Shaping a minibinder against bleomycin resistance protein

The target is bleomycin resistance protein: MIHAAEDPALVPELLVTDTAKSIEFWCGLCGFRINYQRAHEGFAYISRGTAHVMLDQRGVGRDWITAPLERPFGRGINLQVTVPNLEPIIVSLREAGYPLFMAPETKWYRVSDVEEAGVQQFLVADPDGYLVRFQAPIDRRPFTGDVHAT

The starting design is a minibinder of 68 residues: MSELEEELKALAEKIRGASPEEIDDDTIYLAMRFRREGYKRLYGGDLPPELVEALQALDEFVDEVFAR

Folding the sequences together gives this model.
């Protein structure tokens, strides 16, 4: 099953200023694993569940850039990473003194006449400014249509 | 084996033998800190294969503690 339909068709490759610092953030703080690396070339392929990311140190390998890079990198994009639970990531970031971009929020969506599904999410920027949105399902609850105005 | 490597291995052995309820908060936070240091070493190719398994055990432990 190693090369089955579970391999993602889209894998963002992020140019970073220091791949070692990126690894500390993505893997050390955010629970990604290194699938393989070419560290002498400044490259790592990382994943968490089905979320796959490539990290490539600028100035060492390829320089496929559309304009001069200036921090924050990745302007206009956020990378949504679905995880089963936000808490280990939030605690790791807090223990490291690493700030969030947006504090955790909860949103409930109506999924039927009688039920809502909830998600929790927060945003954090990696060391170069690439914005990551970690999202987790929380639960389902009865939808109690609001005829009571409070 | 460096001092960090010995500490990483010892911590992984400690958490393998204990239930999550038996582990105090200081051990959880220590596991998080050693996980960070372990990934720095792993990226450079400096972490022996048996300690890669210890690092994976710390990753699983942290996830497991928060899953309950």
């Amino acid at each position: 099953m190693i090369h089955a339909a579970e391999d993602p068709a889209l894998v963002p490759e992020l140019l970073v200023t220091d791949t070692a610092k990126s690894i500390e953030f993505w893997c050390g703080l955010c629970g990604f694993r290194i699938n393989y690396q070419r560290a002498h070339e400044g490259f790592a392929y990382i994943s968490r569940g089905t979320a796959h990311v490539m990290l490539d140190q600028r100035g060492v390998g390829r320089d496929w850039i559309t304009a001069p890079l200036e921090r924050p990198f990745g302007r206009g994009i956020n990378l949504q990473v679905t995880v089963p639970n936000l808490e280990p990531i939030i605690v790791s970031l807090r223990e490291a003194g690493y700030p969030l971009f947006m504090a955790p929020e909860t949103k409930w969506y109506r999924v039927s006449d009688v039920e809502e599904a909830g998600v929790q999410q927060f945003l954090v920027a990696d060391p170069d400014g690439y914005l990551v949105r970690f999202q987790a399902p929380i639960d389902r609850r009865p939808f109690t249509g609001d005829v009571h105005a409070t | 084996m460096s001092e960090l490597e010995e500490e990483l291995k010892a911590l992984a052995e400690k958490i393998r033998g204990a239930s999550p309820e038996e582990i105090d908060d200081d051990t959880i936070y220590l596991a998080m800190r050693f996980r960070r240091e372990g990934y720095k070493r792993l990226y450079g190719g400096d972490l022996p294969p048996e300690l890669v398994e210890a690092l994976q055990a710390l990753d699983e432990f942290v996830d497991e503690v928060f899953a309950r």

The site spans two target helices, one bearing A20, I23 and E24 and the other P88, S92 and E95, together with a strand bearing R33, I34 and Q37. The binder's second helix lies across this surface from Y29 to Y43, and its third helix contributes D59, D63 and F66. All structures and binding changes here are computed by a model that predicts and rates each variant's interface, and none is measured. Each candidate is made from the baseline, the best design so far, and compared with it.

The first candidate changes L to S at position 42 and E to H at position 60, and it is predicted to bind more weakly. Serine keeps the backbone hydrogen bond to target Q37 but loses leucine's packing against target I34, while position 60 gives up a marginal contact with target R33. The binder's D59 also parts from R33. Neither mutation can be blamed individually.

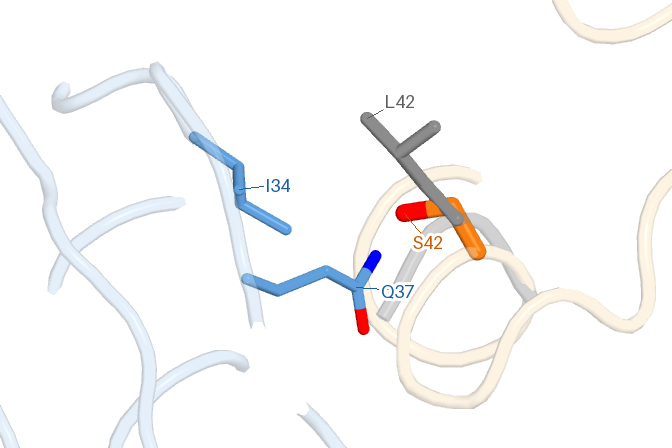
L to S at position 42 beside target I34 and Q37, with the old side chain gray, the new one orange and target residues blue. These views use one predicted model apiece and draw its polar contacts as dashes; only those that persist from model to model count as bonds in the text.

Changing K to R at position 40, in the second helix, scores below the baseline. Lysine rests against target E24, and arginine turns this contact into a salt bridge. Meanwhile, the binder's R35 loses its hydrogen bond to target S92 and gains one to the backbone of target C27. A new charge pair need not improve the interface as a whole.

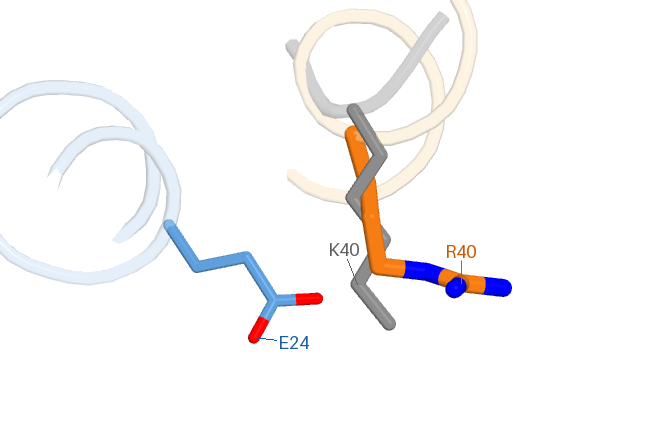
K to R at position 40, with target E24.

In the third helix, D to G at position 59 is predicted to be neutral, so the baseline stands. The salt bridge to target R33 disappears, while the binder's R36 pairs with target E24 and its Y43 reaches target Q37. Either the original bridge contributes little or the new contacts compensate.

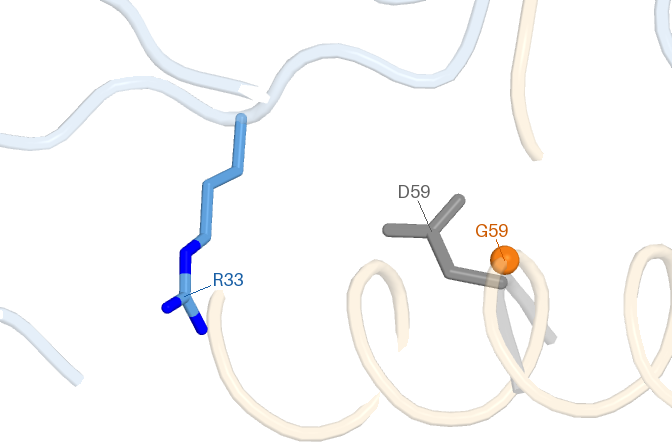
D to G at position 59, with target R33.

Together, R to K at position 35 and Y to F at position 43 are predicted to diminish binding. Arginine donates hydrogen bonds to the target's G28 backbone and S92, whereas lysine only grazes target C27 and G28. Phenylalanine retains and extends tyrosine's packing around target A20 and I23. This makes position 35 the likelier cause, although the mutations are not tested separately.

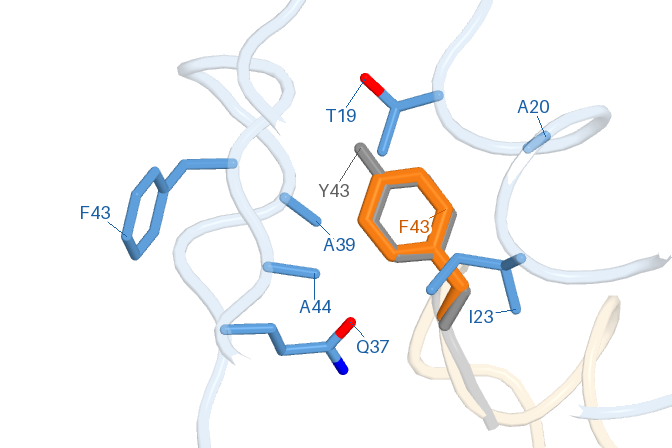
Y to F at binder position 43, among target residues including T19, A20, I23, Q37 and A39.

A candidate with F to E at position 66 scores far below the baseline. The phenylalanine lies against target E87, P88 and V91, and without it the model cannot place the binder reliably. A charged carboxylate is probably a poor substitute for a ring that covers proline and valine.

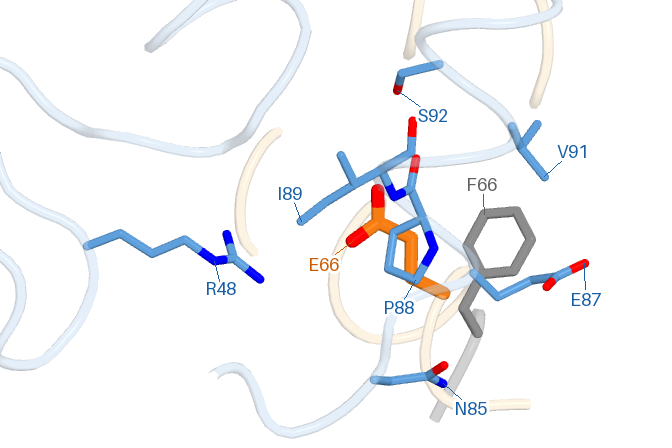
F to E at position 66, overlaid on the baseline pose near target N85, E87, P88 and V91.

The mutation R to I at position 36 is predicted to be strongly deleterious. Arginine stretches from the second helix across target G28, L29 and A96. Short, branched isoleucine may lack the necessary reach, but the resulting complex is too uncertain to show its contacts.

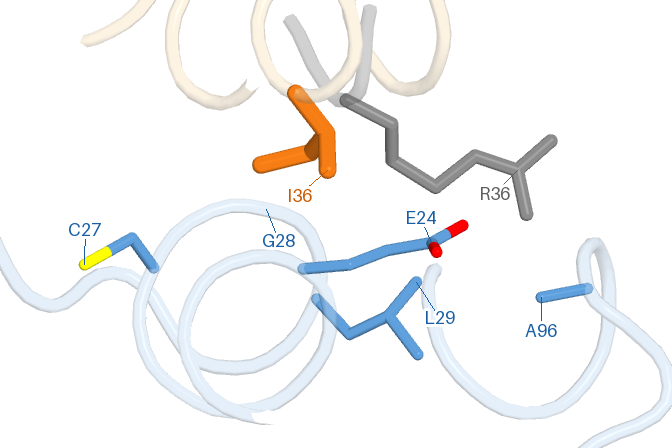
R to I at position 36, overlaid on the baseline pose near target E24, C27, G28, L29 and A96.

Combining K to R at position 40 with Y to H at position 43 gives much weaker predicted binding and no dependable arrangement of the two chains. The arginine alone was less damaging, so histidine appears to add to the loss. Its smaller, more polar ring may be ill suited to target T19, A20, I23 and A39, the largely nonpolar patch that tyrosine covers.

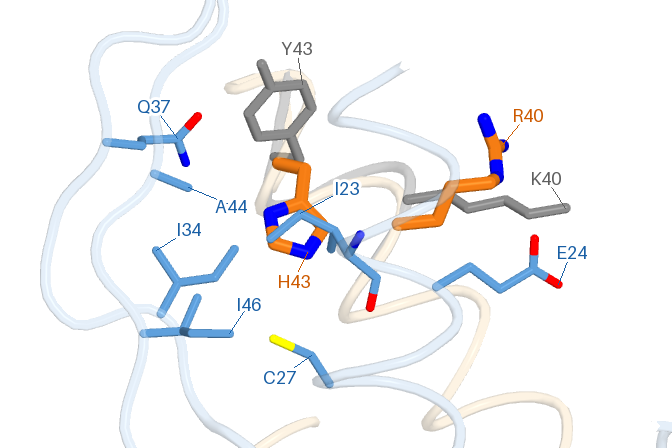
Y to H at position 43 and K to R at position 40, overlaid on the baseline pose near target I23, E24, I34 and Q37.

With R to V at position 36, the binder scores below the baseline. Valine touches target C27 in place of G28, L29 and A96. The binder's R35 also loses its bond to target G28, and its F66 leaves target V91. As with isoleucine, a short hydrophobic group seems unable to replace arginine.

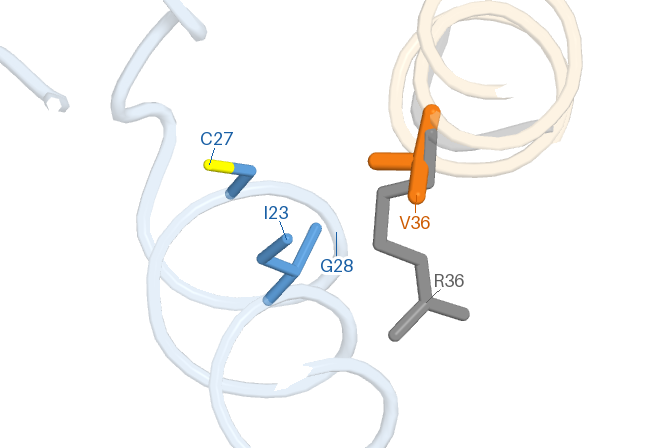
R to V at position 36 near target I23, C27 and G28, with the old binder overlaid on the new pose.

Mutating D to W at position 59 is predicted to weaken binding. Tryptophan merely brushes target R33, where aspartate forms a salt bridge. Since glycine loses the same bridge without penalty, the cost more plausibly comes from accommodating the bulky ring.

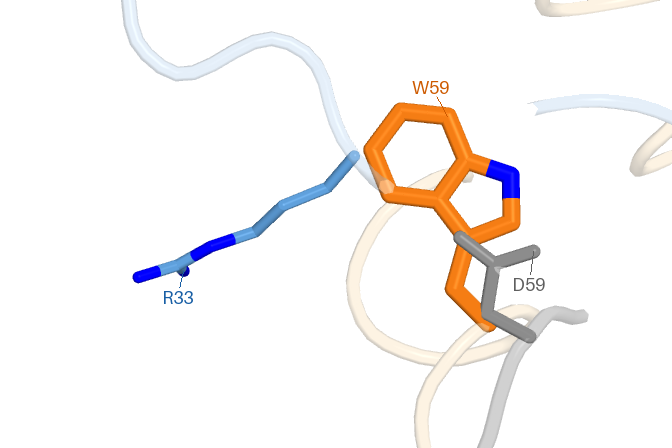
D to W at position 59, with target R33.

The next candidate carries Y to W at position 39 and K to Y at position 40, and it scores far below the baseline. The original tyrosine fits against target C27, R33 and I34, and the lysine against target E24. Two bulkier neighbours may crowd this surface, though the model offers no trustworthy structure in which to check.

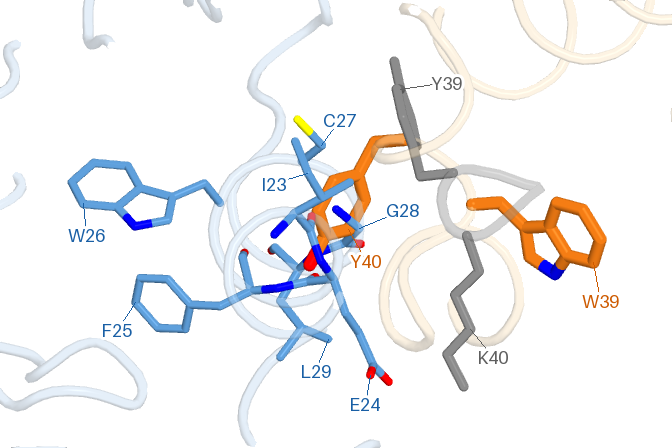
Y to W at position 39 and K to Y at position 40, overlaid on the baseline pose near target I23 through L29.

Near the end of the third helix, A to N at position 67 is predicted to boost binding. Alanine skims target N85, and asparagine touches target R48 and P84 just as lightly, so direct contacts explain little. Elsewhere, the binder's R35 switches its hydrogen bonds from target G28 and S92 to the backbones of C27 and F32. Its Y43 gains target Q37, and its M32 leaves target V91. The benefit may come from this reseating. This candidate becomes the baseline.

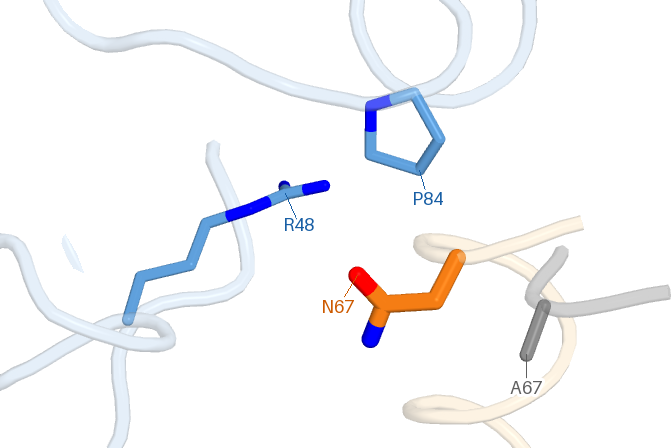
A to N at position 67 near target R48 and P84, with the old binder overlaid on the new pose.

On this background, Y to K at position 29 scores about level with the baseline and is not adopted. Tyrosine, in the second helix, leans on target V91 and E95. Lysine gives up the valine but forms a salt bridge with the glutamate, apparently an even exchange.

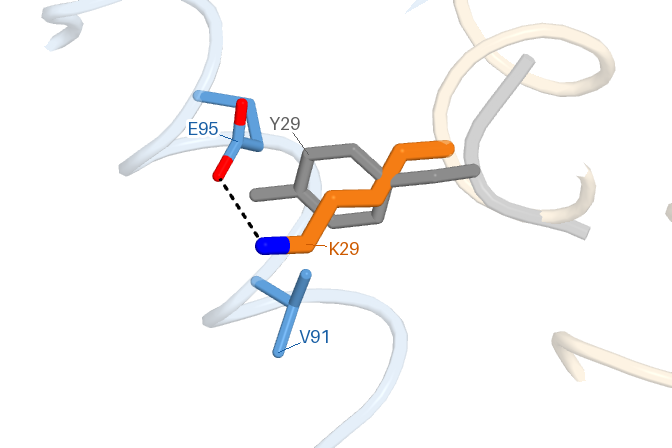
Y to K at position 29, with target V91 and E95.

Pairing G to M at position 44 with R to V at position 68 is predicted to be deleterious. Methionine trades glycine's backbone hydrogen bond to target Q37 for packing against target A20, and the binder's K40 leaves target E24. At the binder's terminus, position 68 stays in faint contact with target P84 and N85. The contacts do not settle which mutation is responsible.

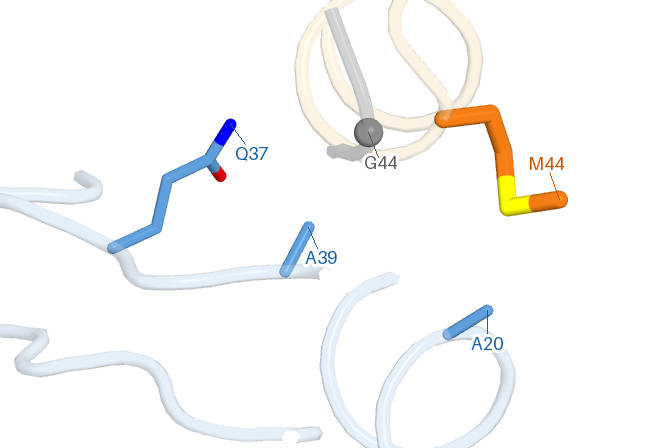
G to M at position 44, with target A20, Q37 and A39.

A candidate with D to N at position 63 and F to I at position 66 is predicted to bind more weakly. Position 63 is peripheral before and after. In the current baseline, F66 nestles among target C30, G31, R48, P88 and I89 and makes a backbone hydrogen bond to R48. Isoleucine instead sits against target E87, P88 and V91, and the binder's R35 returns from target C27 and F32 to G28. The pair seems to undo much of the reseating that came with N67.

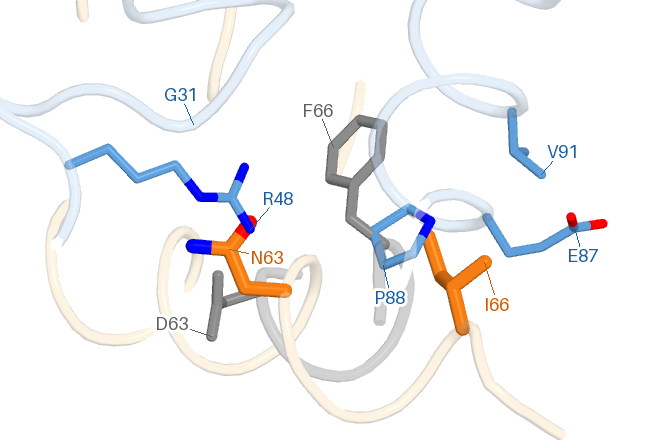
F to I at position 66 and D to N at position 63 near target G31, R48, E87, P88 and V91, with the old binder overlaid on the new pose.

Changing E to L at position 37 is predicted to diminish binding sharply. Neither side chain makes lasting contact with the target, yet the binder's Y39 leaves target R33, and its L42 and G44 lose their backbone hydrogen bonds to target Q37. The effect is presumably indirect, perhaps through the positioning of the second helix.

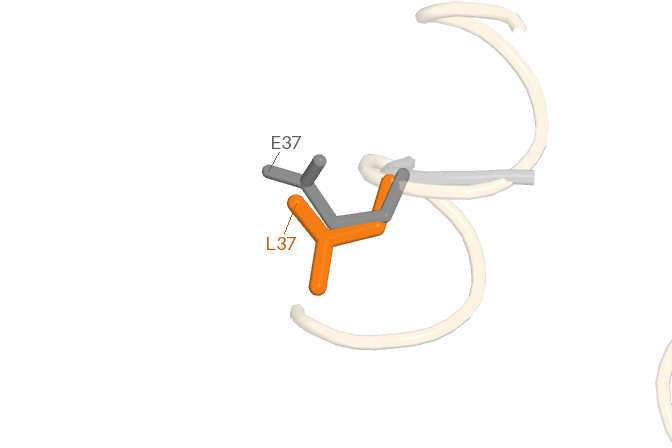
E to L at position 37, with no target residue close enough to draw.

Introducing Y to K at position 29 together with G to L at position 44 is predicted to be beneficial, and both are kept in the new baseline. Lysine again pairs with target E95, while leucine exchanges the backbone bond to target Q37 for nonpolar contact with target A20. The binder's R36 takes over from K40 in packing against target E24. Because the lysine alone was neutral, leucine appears to supply the gain, at least alongside K29. Reaching A20 is no guarantee, however, since the methionine candidate does so too.

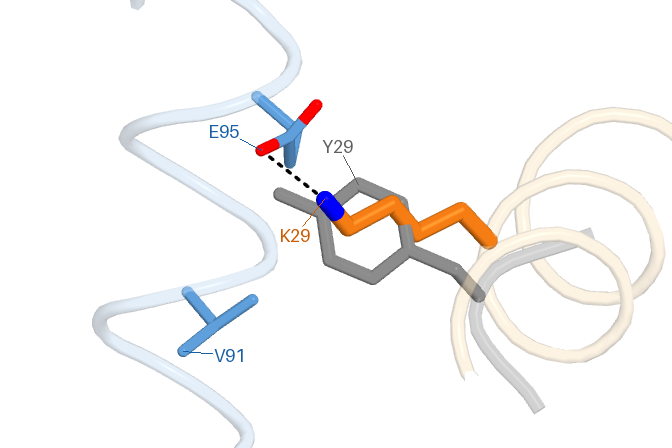
Y to K at position 29 in the double mutant, with target V91 and E95.

The best design overall carries K29, L44 and N67, and it is predicted to bind far more tightly than the starting design, with a confidently modelled interface: MSELEEELKALAEKIRGASPEEIDDDTIKLAMRFRREGYKRLYLGDLPPELVEALQALDEFVDEVFNR

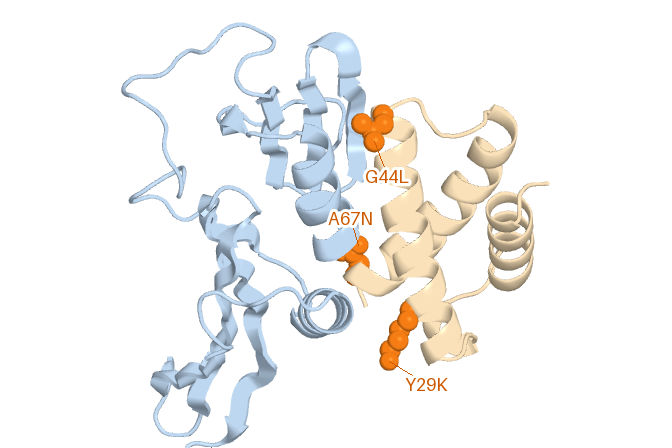
The whole final complex, with the target pale blue, the binder pale orange and side chains that differ from the start as orange spheres.

Against this target, the predictions favor a binder with aromatic side chains at three places: Y39 against target I23, C27, R33 and I34, Y43 over the patch around target A20, and F66 between target L29 to G31 and P88 to S92. They also favor long arginines between these rings, with R35 donating hydrogen bonds to the target backbone and R36 lying across target G28 and L29 while pairing with E24. At the edges, they prefer asparagine at binder position 67 and leucine at 44, accompanied by lysine at 29. The binder's D59 and D63 complement target R33, although the bridge from D59 appears dispensable.

The predictions disfavor a negative charge at binder position 66, short branched residues at 36, arginine at 40, tryptophan at 59 and, in the combinations tried, histidine at 43 or bulkier rings at 39 and 40. They also favor keeping glutamate over leucine at position 37, even though it has no steady partner on the target.